# Tuning a nanobody against a Heliorestis rhodanese-like protein

The starting design is a 116-residue nanobody that sets all three CDR loops against a rhodanese-like domain-containing protein from Heliorestis. All structures and binding outcomes here come from computation, not measurement.

Target: MDLQFFMTVSGTLVIVYIALRYYMGWDLPTITNEQASPLLKGKGSAIILDIRSKEEYKAQRAKNAINIPVKELPQRIEELRKYEDKLIIVMDQKGLGSKKVVRTLIKKDFPYVASFHHGFYA

Starting nanobody: QVQLVESGGGLVQPGGRLRLSCAASGFIFQLYSMQWYRQSPGTERELVAAINPYGNRTDYGDSVKGRFTISRDNAKTTVYLEMNSLKPEDTATYYCSAKSPGREYWGRGTQVTVSS

Folding the sequences together gives this model.
């Protein structure tokens, strides 16, 4: 034993937990369909950013959603500046990639960004 | 439902300090910028301090810059106003507000009185 062993294992678990929490985006805001619905109506206080492929977007999409596939986003992020006064809700098929995009938008000083709590089509 | 509840006001001597708190509930706190406003009788409500949703950008009214500090704790859904070097002209009702696109909420206010 093994104080050294316990301290090493405990420290590793803490590091893994911190990394997992960041990777999974547990610190990032999410919004449900019920919460988003009134913000998308009327004057459009929110927009949906669909980060799926053009093919997925063309085949099925939320009303009035804007499509910027995640692969194109680094070159196209400034197209979103006209919406910086709105809540930008990032959408992916299953919600897995949207967290990374939310974090990117926050780093680029978009003040109001969230992802759907579950993927939009879930 | 939505609540913003201010606390920490009171009577304090000039040069003193107070810490105001505003406990928030009923909305997704991380999606809102938070502000402190104040109003004295016969005057218009004025911005005292503001903080963005992530806590990394702040703004202050000219009369309080260097003396007041706004901060937020997103885990506790609370915004704070640390007030130092208080002056009689800081006497006012202090209001907490939360703002996001299409949504705006206000607290009922807490009284701060700076007097000998």
């Amino acid at each position: 034993m093994d104080l050294q062993f316990f301290m090493t294992v405990s420290g590793t678990l803490v590091i893994v937990y911190i990394a997992l929490r960041y990777y999974m985006g547990w610190d990032l805001p999410t919004i449900t369909n019920e919460q988003a619905s009134p913000l998308l109506k009327g004057k459009g206080s929110a927009i949906i950013l669909d980060i799926r492929s053009k093919e997925e977007y063309k085949a099925q999409r939320a009303k009035n959603a804007i499509n910027i596939p995640v692969k194109e986003l680094p070159q196209r992020i400034e197209e979103l500046r006209k919406y910086e006064d709105k809540l930008i809700i990032v959408m992916d098929q299953k919600g897995l990639g949207s967290k990374k995009v939310v974090r990117t938008l926050i780093k680029k000083d978009f003040p109001y960004v969230a992802s759907f709590h579950h993927g939009f089509y879930a | 439902q939505v609540q913003l509840v201010e606390s920490g006001g009171g009577l304090v001597q000039p040069g003193g300090r107070l810490r105001l708190s505003c406990a928030a509930s009923g909305f997704i706190f991380q999606l809102y910028s938070m502000q402190w406003y104040r109003q004295s009788p016969g005057t218009e409500r004025e911005l005292v301090a503001a903080i963005n949703p992530y806590g990394n950008r702040t703004d202050y009214g000219d009369s309080v810059k260097g003396r007041f500090t706004i901060s937020r704790d997103n885990a506790k859904t609370t915004v704070y106003l640390e007030m130092n070097s208080l002056k009689p002209e800081d006497t006012a009702t202090y209001y907490c507000s939360a703002k996001s696109p299409g949504r705006e909420y206000w607290g009922r206010g807490t009284q701060v009185t700076v007097s000998s």

Numbering runs sequentially along each chain, not by an antibody scheme. In CDR1, Leu31 rests on target Pro29. In CDR2, Pro53 meets target Tyr112, Tyr54 lies against target Ile106 and Pro111 and hydrogen-bonds to the latter's backbone, and Arg57 forms a salt bridge with target Asp109. In CDR3, Pro101 sits among target Ser45, Asp85, Lys86 and Tyr112, while Arg103 leans on target Leu39. Each candidate is built from, and compared with, the best so far, the working design.

## Q30L

Q30L is predicted to be binding-neutral and is not kept. Binder Gln30 only grazes the target loop at Asp27, Leu28 and Pro29. Leucine settles on Pro29, as does binder Tyr54, but the extra nonpolar contact brings no clear benefit.

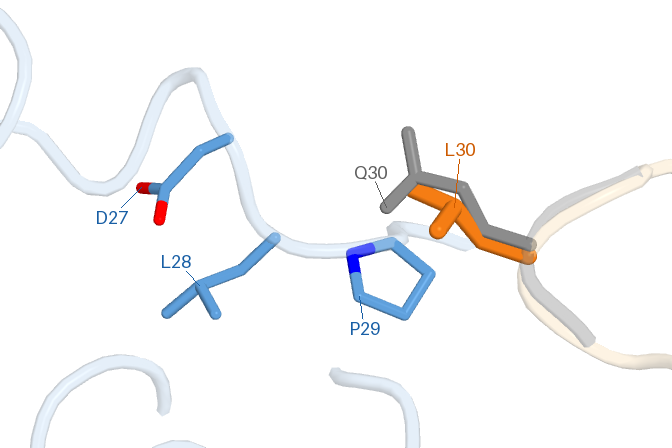
Q30L beside target Asp27, Leu28 and Pro29, with the old side chain gray, the new one orange and target residues blue. Throughout, dashed lines are the polar contacts of just the one model drawn; only those that persist from model to model count as bonds in the text.

## Q30H

Compared with the working design, Q30H produces about equivalent predicted binding and is set aside. Histidine contacts target Pro29 and hydrogen-bonds to the target's Thr30 backbone. Binder Leu31 shifts from target Pro29 to Ile31, and binder Tyr54 and Pro101 gain hydrogen bonds, all without a net advantage.

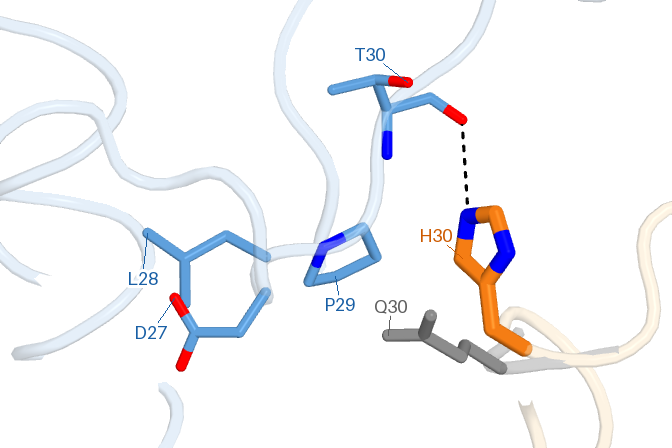
Q30H beside target Asp27 through Thr30.

## Q30R

Predicted affinity stays flat with Q30R, so glutamine remains. Arginine stretches along target Asp27, Leu28 and Pro29 and hydrogen-bonds to the Leu28 backbone. The cost of ordering a long, flexible side chain may offset these contacts.

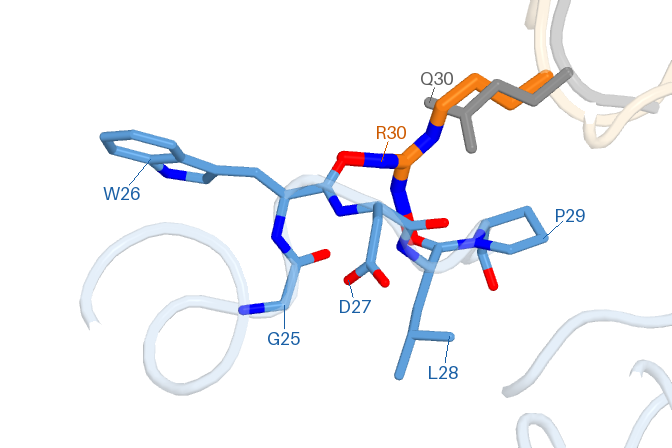
Q30R beside target Gly25 through Pro29.

## Q30K + S100I

In the Q30K + S100I candidate, predicted recognition of the target is poorer than in the working design. Binder Gln30 and Ser100 originally skim target residues 27–29 and Tyr112, respectively. The candidate cannot be placed reliably, so the cause is unresolved, and both changes are dropped.

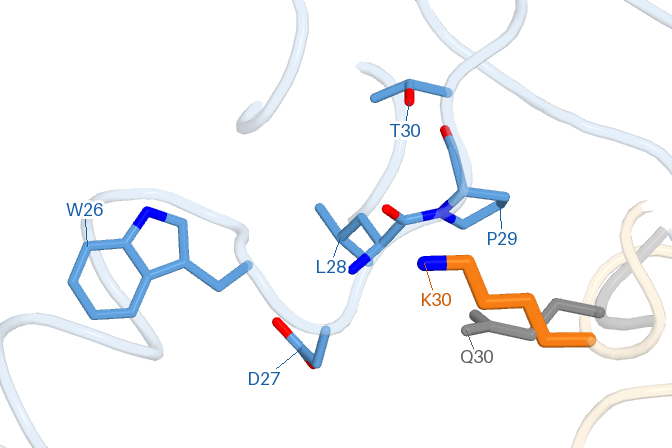
Q30K laid onto the earlier design's pose, beside target Trp26 through Thr30.

## L31I + Y54K + R57M

The modelled grip of L31I + Y54K + R57M is far looser than before, and the candidate is discarded. No dependable pose emerges. The changes reshape the side chain on target Pro29, put a charge where tyrosine meets target Ile106 and Pro111, and remove the charged partner of target Asp109. Any of these could contribute.

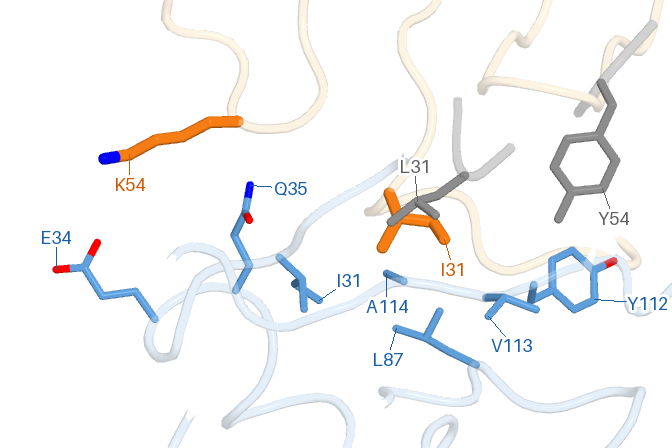
L31I and Y54K, with target Ile31, Gln35, Tyr112 and Val113.

## P53M + Y54V

P53M + Y54V is a predicted gain for binding and becomes the working design. Methionine keeps proline's contact with target Tyr112 and reaches Pro29 and Val113. Valine gives up tyrosine's contacts with target Pro111, retains Ile106 and adds Pro29.

CDR1 adjusts too: Gln30 hydrogen-bonds to the target's Thr30 backbone, Leu31 moves from target Pro29 to Ile31, and Ser33 meets target Tyr112. The aliphatic pair probably fits this nonpolar patch better, though the changes arrive together and share the credit.

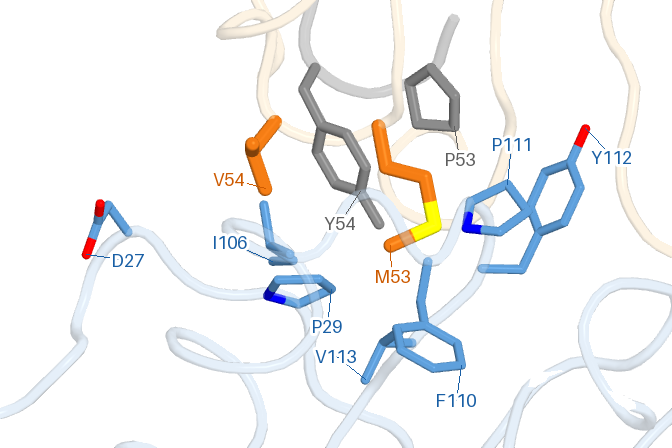
P53M and Y54V, with target Pro29, Ile106, Pro111, Tyr112 and Val113.

## L31Q

Against the working design, L31Q produces far looser predicted binding and is rejected. Binder Leu31 lies against target Ile31, whereas the glutamine candidate finds no convincing placement. A polar amide is probably a poor partner for that hydrocarbon surface.

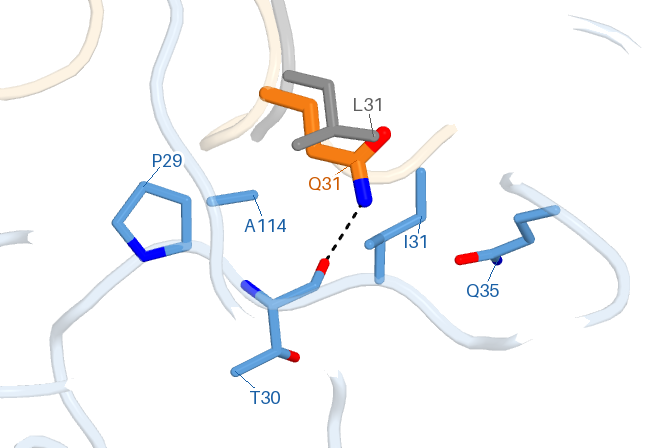
L31Q, with target Pro29, Thr30, Ile31, Gln35 and Ala114.

## I28V + L31F

Predicted affinity falls sharply with I28V + L31F, and neither is kept. Valine preserves binder Ile28's contact with target Gln35, while phenylalanine retains target Ile31 and adds Thr30. The contacts do not explain the loss, though the ring may fit awkwardly.

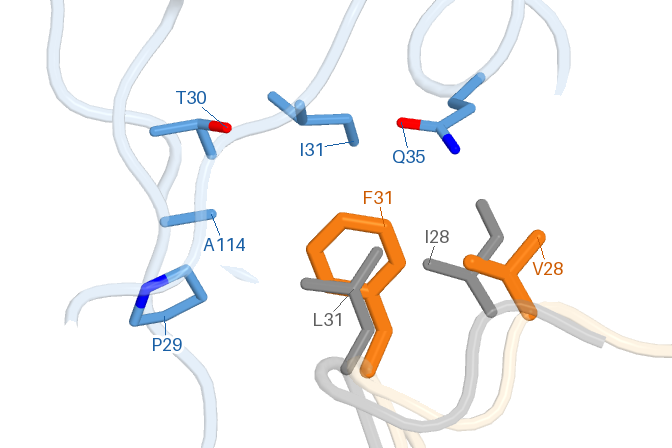
I28V and L31F, with target Thr30, Ile31 and Gln35.

## M53P + N56T + R103S

With M53P + N56T + R103S, computed recognition is poorer, so the working design stands. Proline touches target Pro111 and Tyr112 but loses methionine's reach to Pro29 and Val113. Binder positions 56 and 103 lose faint contacts with target Ile106 and Leu39, respectively.

In the binder, Leu31 also slips back to target Pro29, Val54 leaves that residue, and Gln30 loses its hydrogen bond. This reversal suggests that Met53 supports the rearranged interface, without isolating its effect.

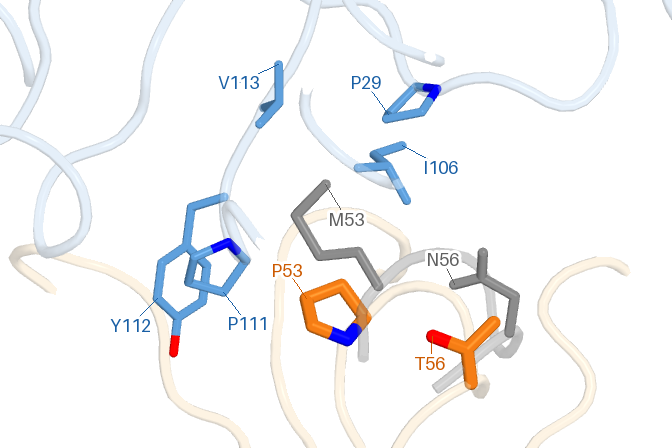
M53P and N56T, with target Pro29, Ile106, Pro111, Tyr112 and Val113.

## L31E

The L31E candidate's predicted grip is far looser than before, and leucine stays. No trustworthy pose is found, but replacing leucine's contact with target Ile31 would presumably mean stripping water from a carboxylate, which is costly.

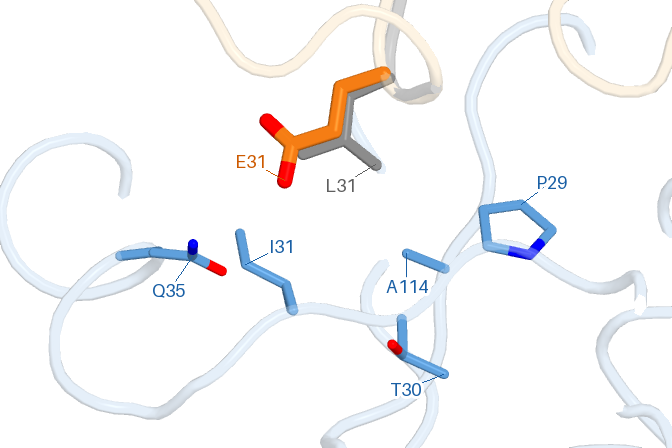
L31E laid onto the earlier design's pose, with target Thr30, Ile31 and Ala114.

## N56T

N56T is a computed gain for binding and is carried forward. Asparagine and threonine at this CDR2 position both just brush target Ile106, so the contacts offer no explanation. The branched threonine may steady the loop. Its earlier appearance in a losing combination shows how companions can mask a useful change.

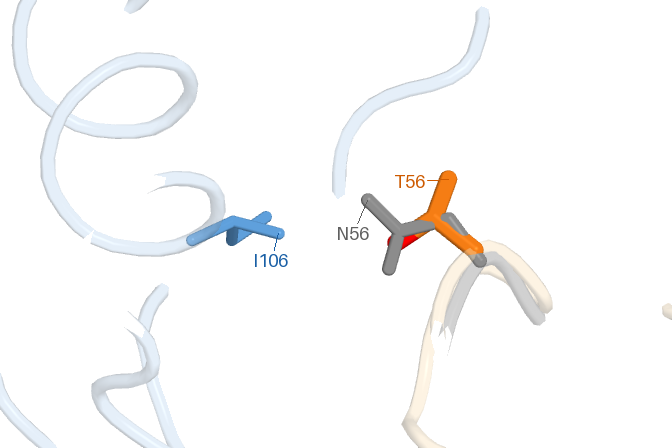
N56T beside target Ile106.

## L31W + S33F + G102A

L31W + S33F + G102A produces far looser modelled binding than the working design and is dropped. Beforehand, binder Leu31 meets target Ile31, Ser33 contacts and hydrogen-bonds to target Tyr112, and Gly102 skims target Ser45. All three grow, and the serine hydroxyl disappears. Crowding is plausible, but there is no reliable pose to confirm it.

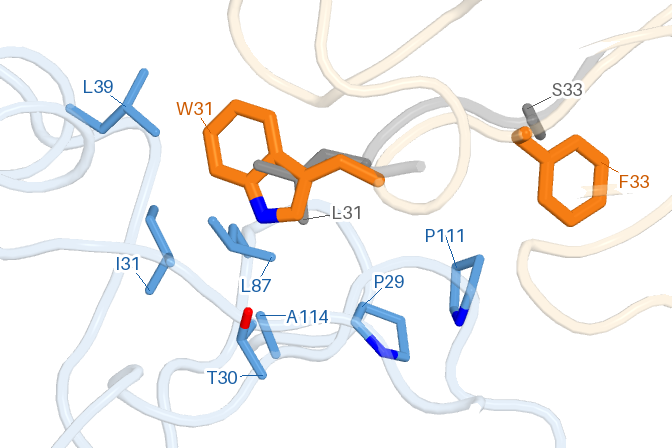
L31W and S33F, with target Pro29, Ile31, Leu39 and Leu87.

## Q30N

Expected affinity is about level with Q30N, which is not adopted. The shorter amide loses glutamine's hydrogen bond to the target's Thr30 backbone and its firm contact with Pro29, only grazing Leu28 and Pro29. Those interactions apparently contribute little.

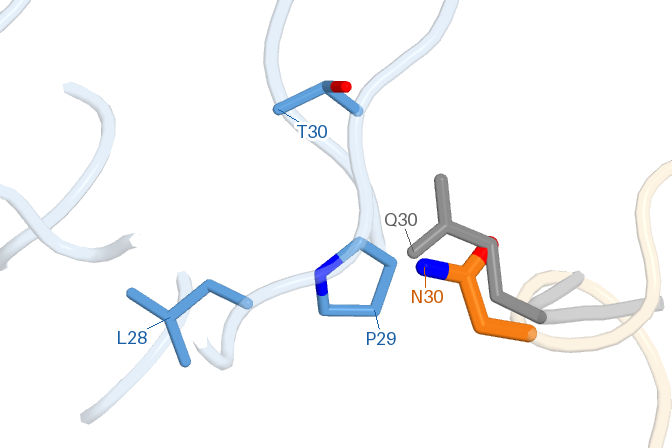
Q30N beside target Leu28, Pro29 and Thr30.

## I28S + R103S + E104R

In the I28S + R103S + E104R candidate, predicted recognition improves, and all three changes join the working design. Binder Ser28 replaces isoleucine's packing against target Gln35 with a hydrogen bond, a natural match for that helix residue's amide. CDR3 positions 103 and 104 make no lasting target contact before or after, but could act through charge or loop shape, so the gain belongs to the set.

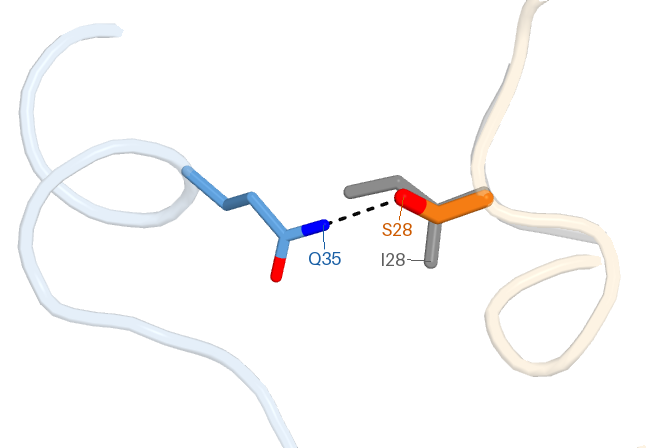
I28S beside target Gln35.

## M53W

The M53W candidate's computed grip is far looser than before, so methionine stays. Binder Met53 lies against target Pro29 and Tyr112, while tryptophan yields no credible placement. Its rigid indole is probably too bulky for a space that suits a flexible chain.

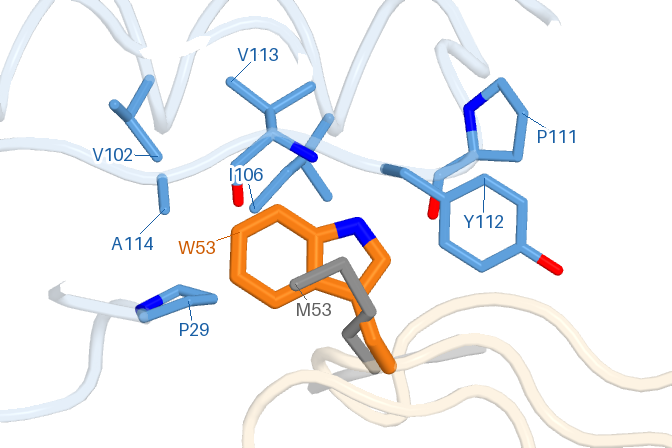
M53W laid onto the earlier design's pose, with target Pro29, Tyr112 and Val113.

## Q30T

Q30T is binding-neutral in the predictions and is passed over. Threonine loses the hydrogen bond to the target's Thr30 backbone and only skims Pro29, again suggesting that this bond is dispensable.

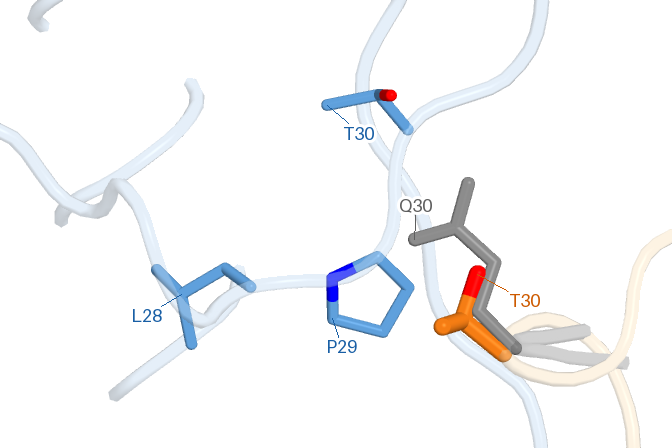
Q30T beside target Leu28, Pro29 and Thr30.

## L31Y + V54F + K99G

L31Y + V54F + K99G produces far looser predicted binding and is rejected. Rings replace binder Leu31, on target Ile31, and binder Val54, on target Pro29 and Ile106. Glycine replaces a lysine in glancing contact with target Tyr112. With the pose uncertain, crowding and a floppier CDR3 are both possible causes.

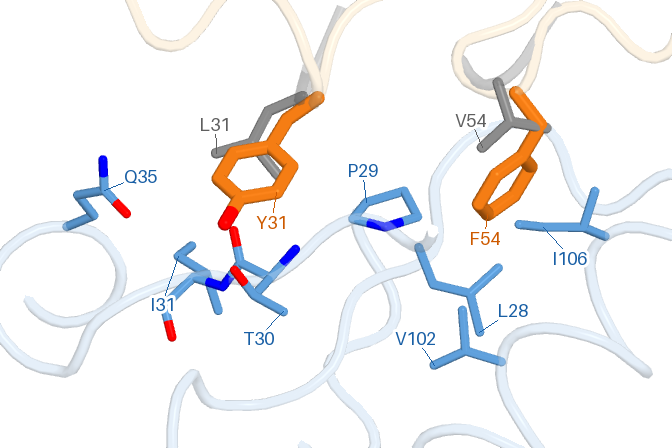
L31Y and V54F laid onto the earlier design's pose, with target Pro29, Ile31 and Ile106.

## V54A

Predicted affinity drops steeply with V54A, so valine is retained. Valine spans target Pro29 and Ile106, whereas alanine reaches only Ile106. This single change suggests that bridging the two nonpolar residues matters a great deal.

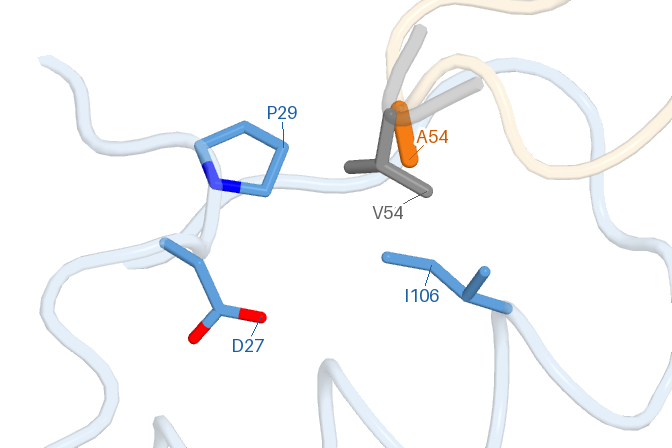
V54A, with target Asp27, Pro29 and Ile106.

## Q30H + S100G

With Q30H + S100G, modelled recognition is far poorer, and the pair is discarded. Histidine keeps the hydrogen bond to the target's Thr30 backbone, and glycine, like serine, just brushes target Tyr112. Elsewhere, binder Ser33 loses its hold on Tyr112, and binder Pro101 loses target Asp85. Since Q30H alone is neutral in the starting design, glycine loosening CDR3 is the likelier cause, though the backgrounds differ.

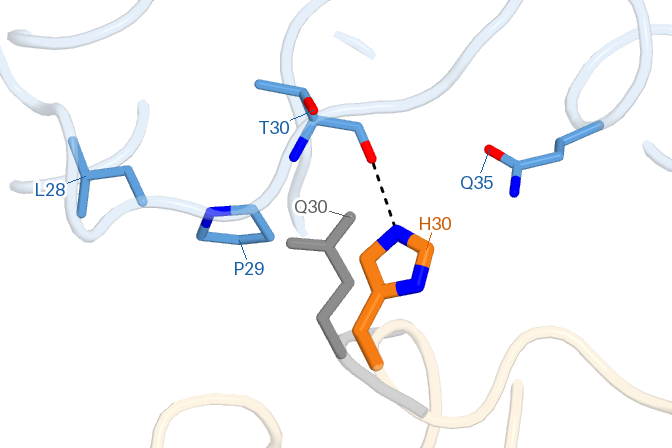
Q30H, with target Leu28, Pro29, Thr30 and Gln35.

## I28S + P53M + Y54V + N56T + R103S + E104R

The best design overall carries these changes. It is predicted to bind far better than the start, and its interface is modelled with confidence.

Final nanobody: QVQLVESGGGLVQPGGRLRLSCAASGFSFQLYSMQWYRQSPGTERELVAAINMVGTRTDYGDSVKGRFTISRDNAKTTVYLEMNSLKPEDTATYYCSAKSPGSRYWGRGTQVTVSS

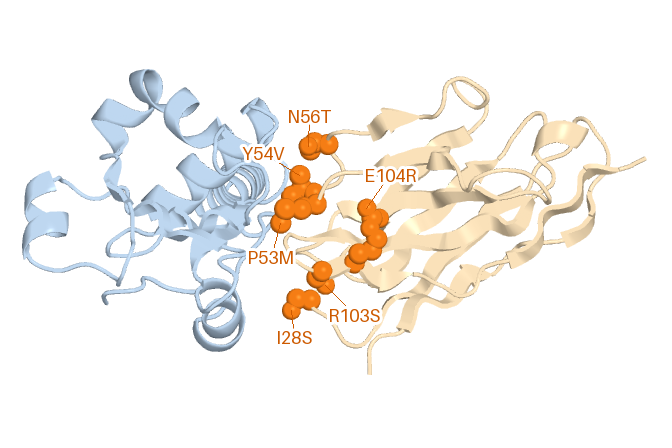
The whole final complex, with the target pale blue, the binder pale orange and side chains that differ from the start as orange spheres.

## What this target wants from a binder

The predictions favor medium-sized aliphatic side chains at the heart of the interface: binder Leu31 on target Ile31, Met53 on target Pro29 and Tyr112, and Val54 across target Pro29 and Ile106. Binder Pro101 nestles among target Ser45, Asp85, Lys86, Leu87 and Tyr112, though no substitution tests it.

Around these, the favored design has small hydroxyls at Ser28 and Ser33, hydrogen-bonding to target Gln35 and Tyr112 respectively, and Arg57 pairing with target Asp109. None of the three is tested alone. Threonine is preferred to asparagine at binder position 56, while position 30 accepts varied side chains without predicted reward.

The predictions argue against glutamine or glutamate at binder position 31, tryptophan at 53 and alanine at 54. Aromatic rings at 31 and replacements for Ser100 also look risky, though they appear only in combinations. On this surface, a nonpolar side chain of fitting size seems to count for more than an extra contact at the edge.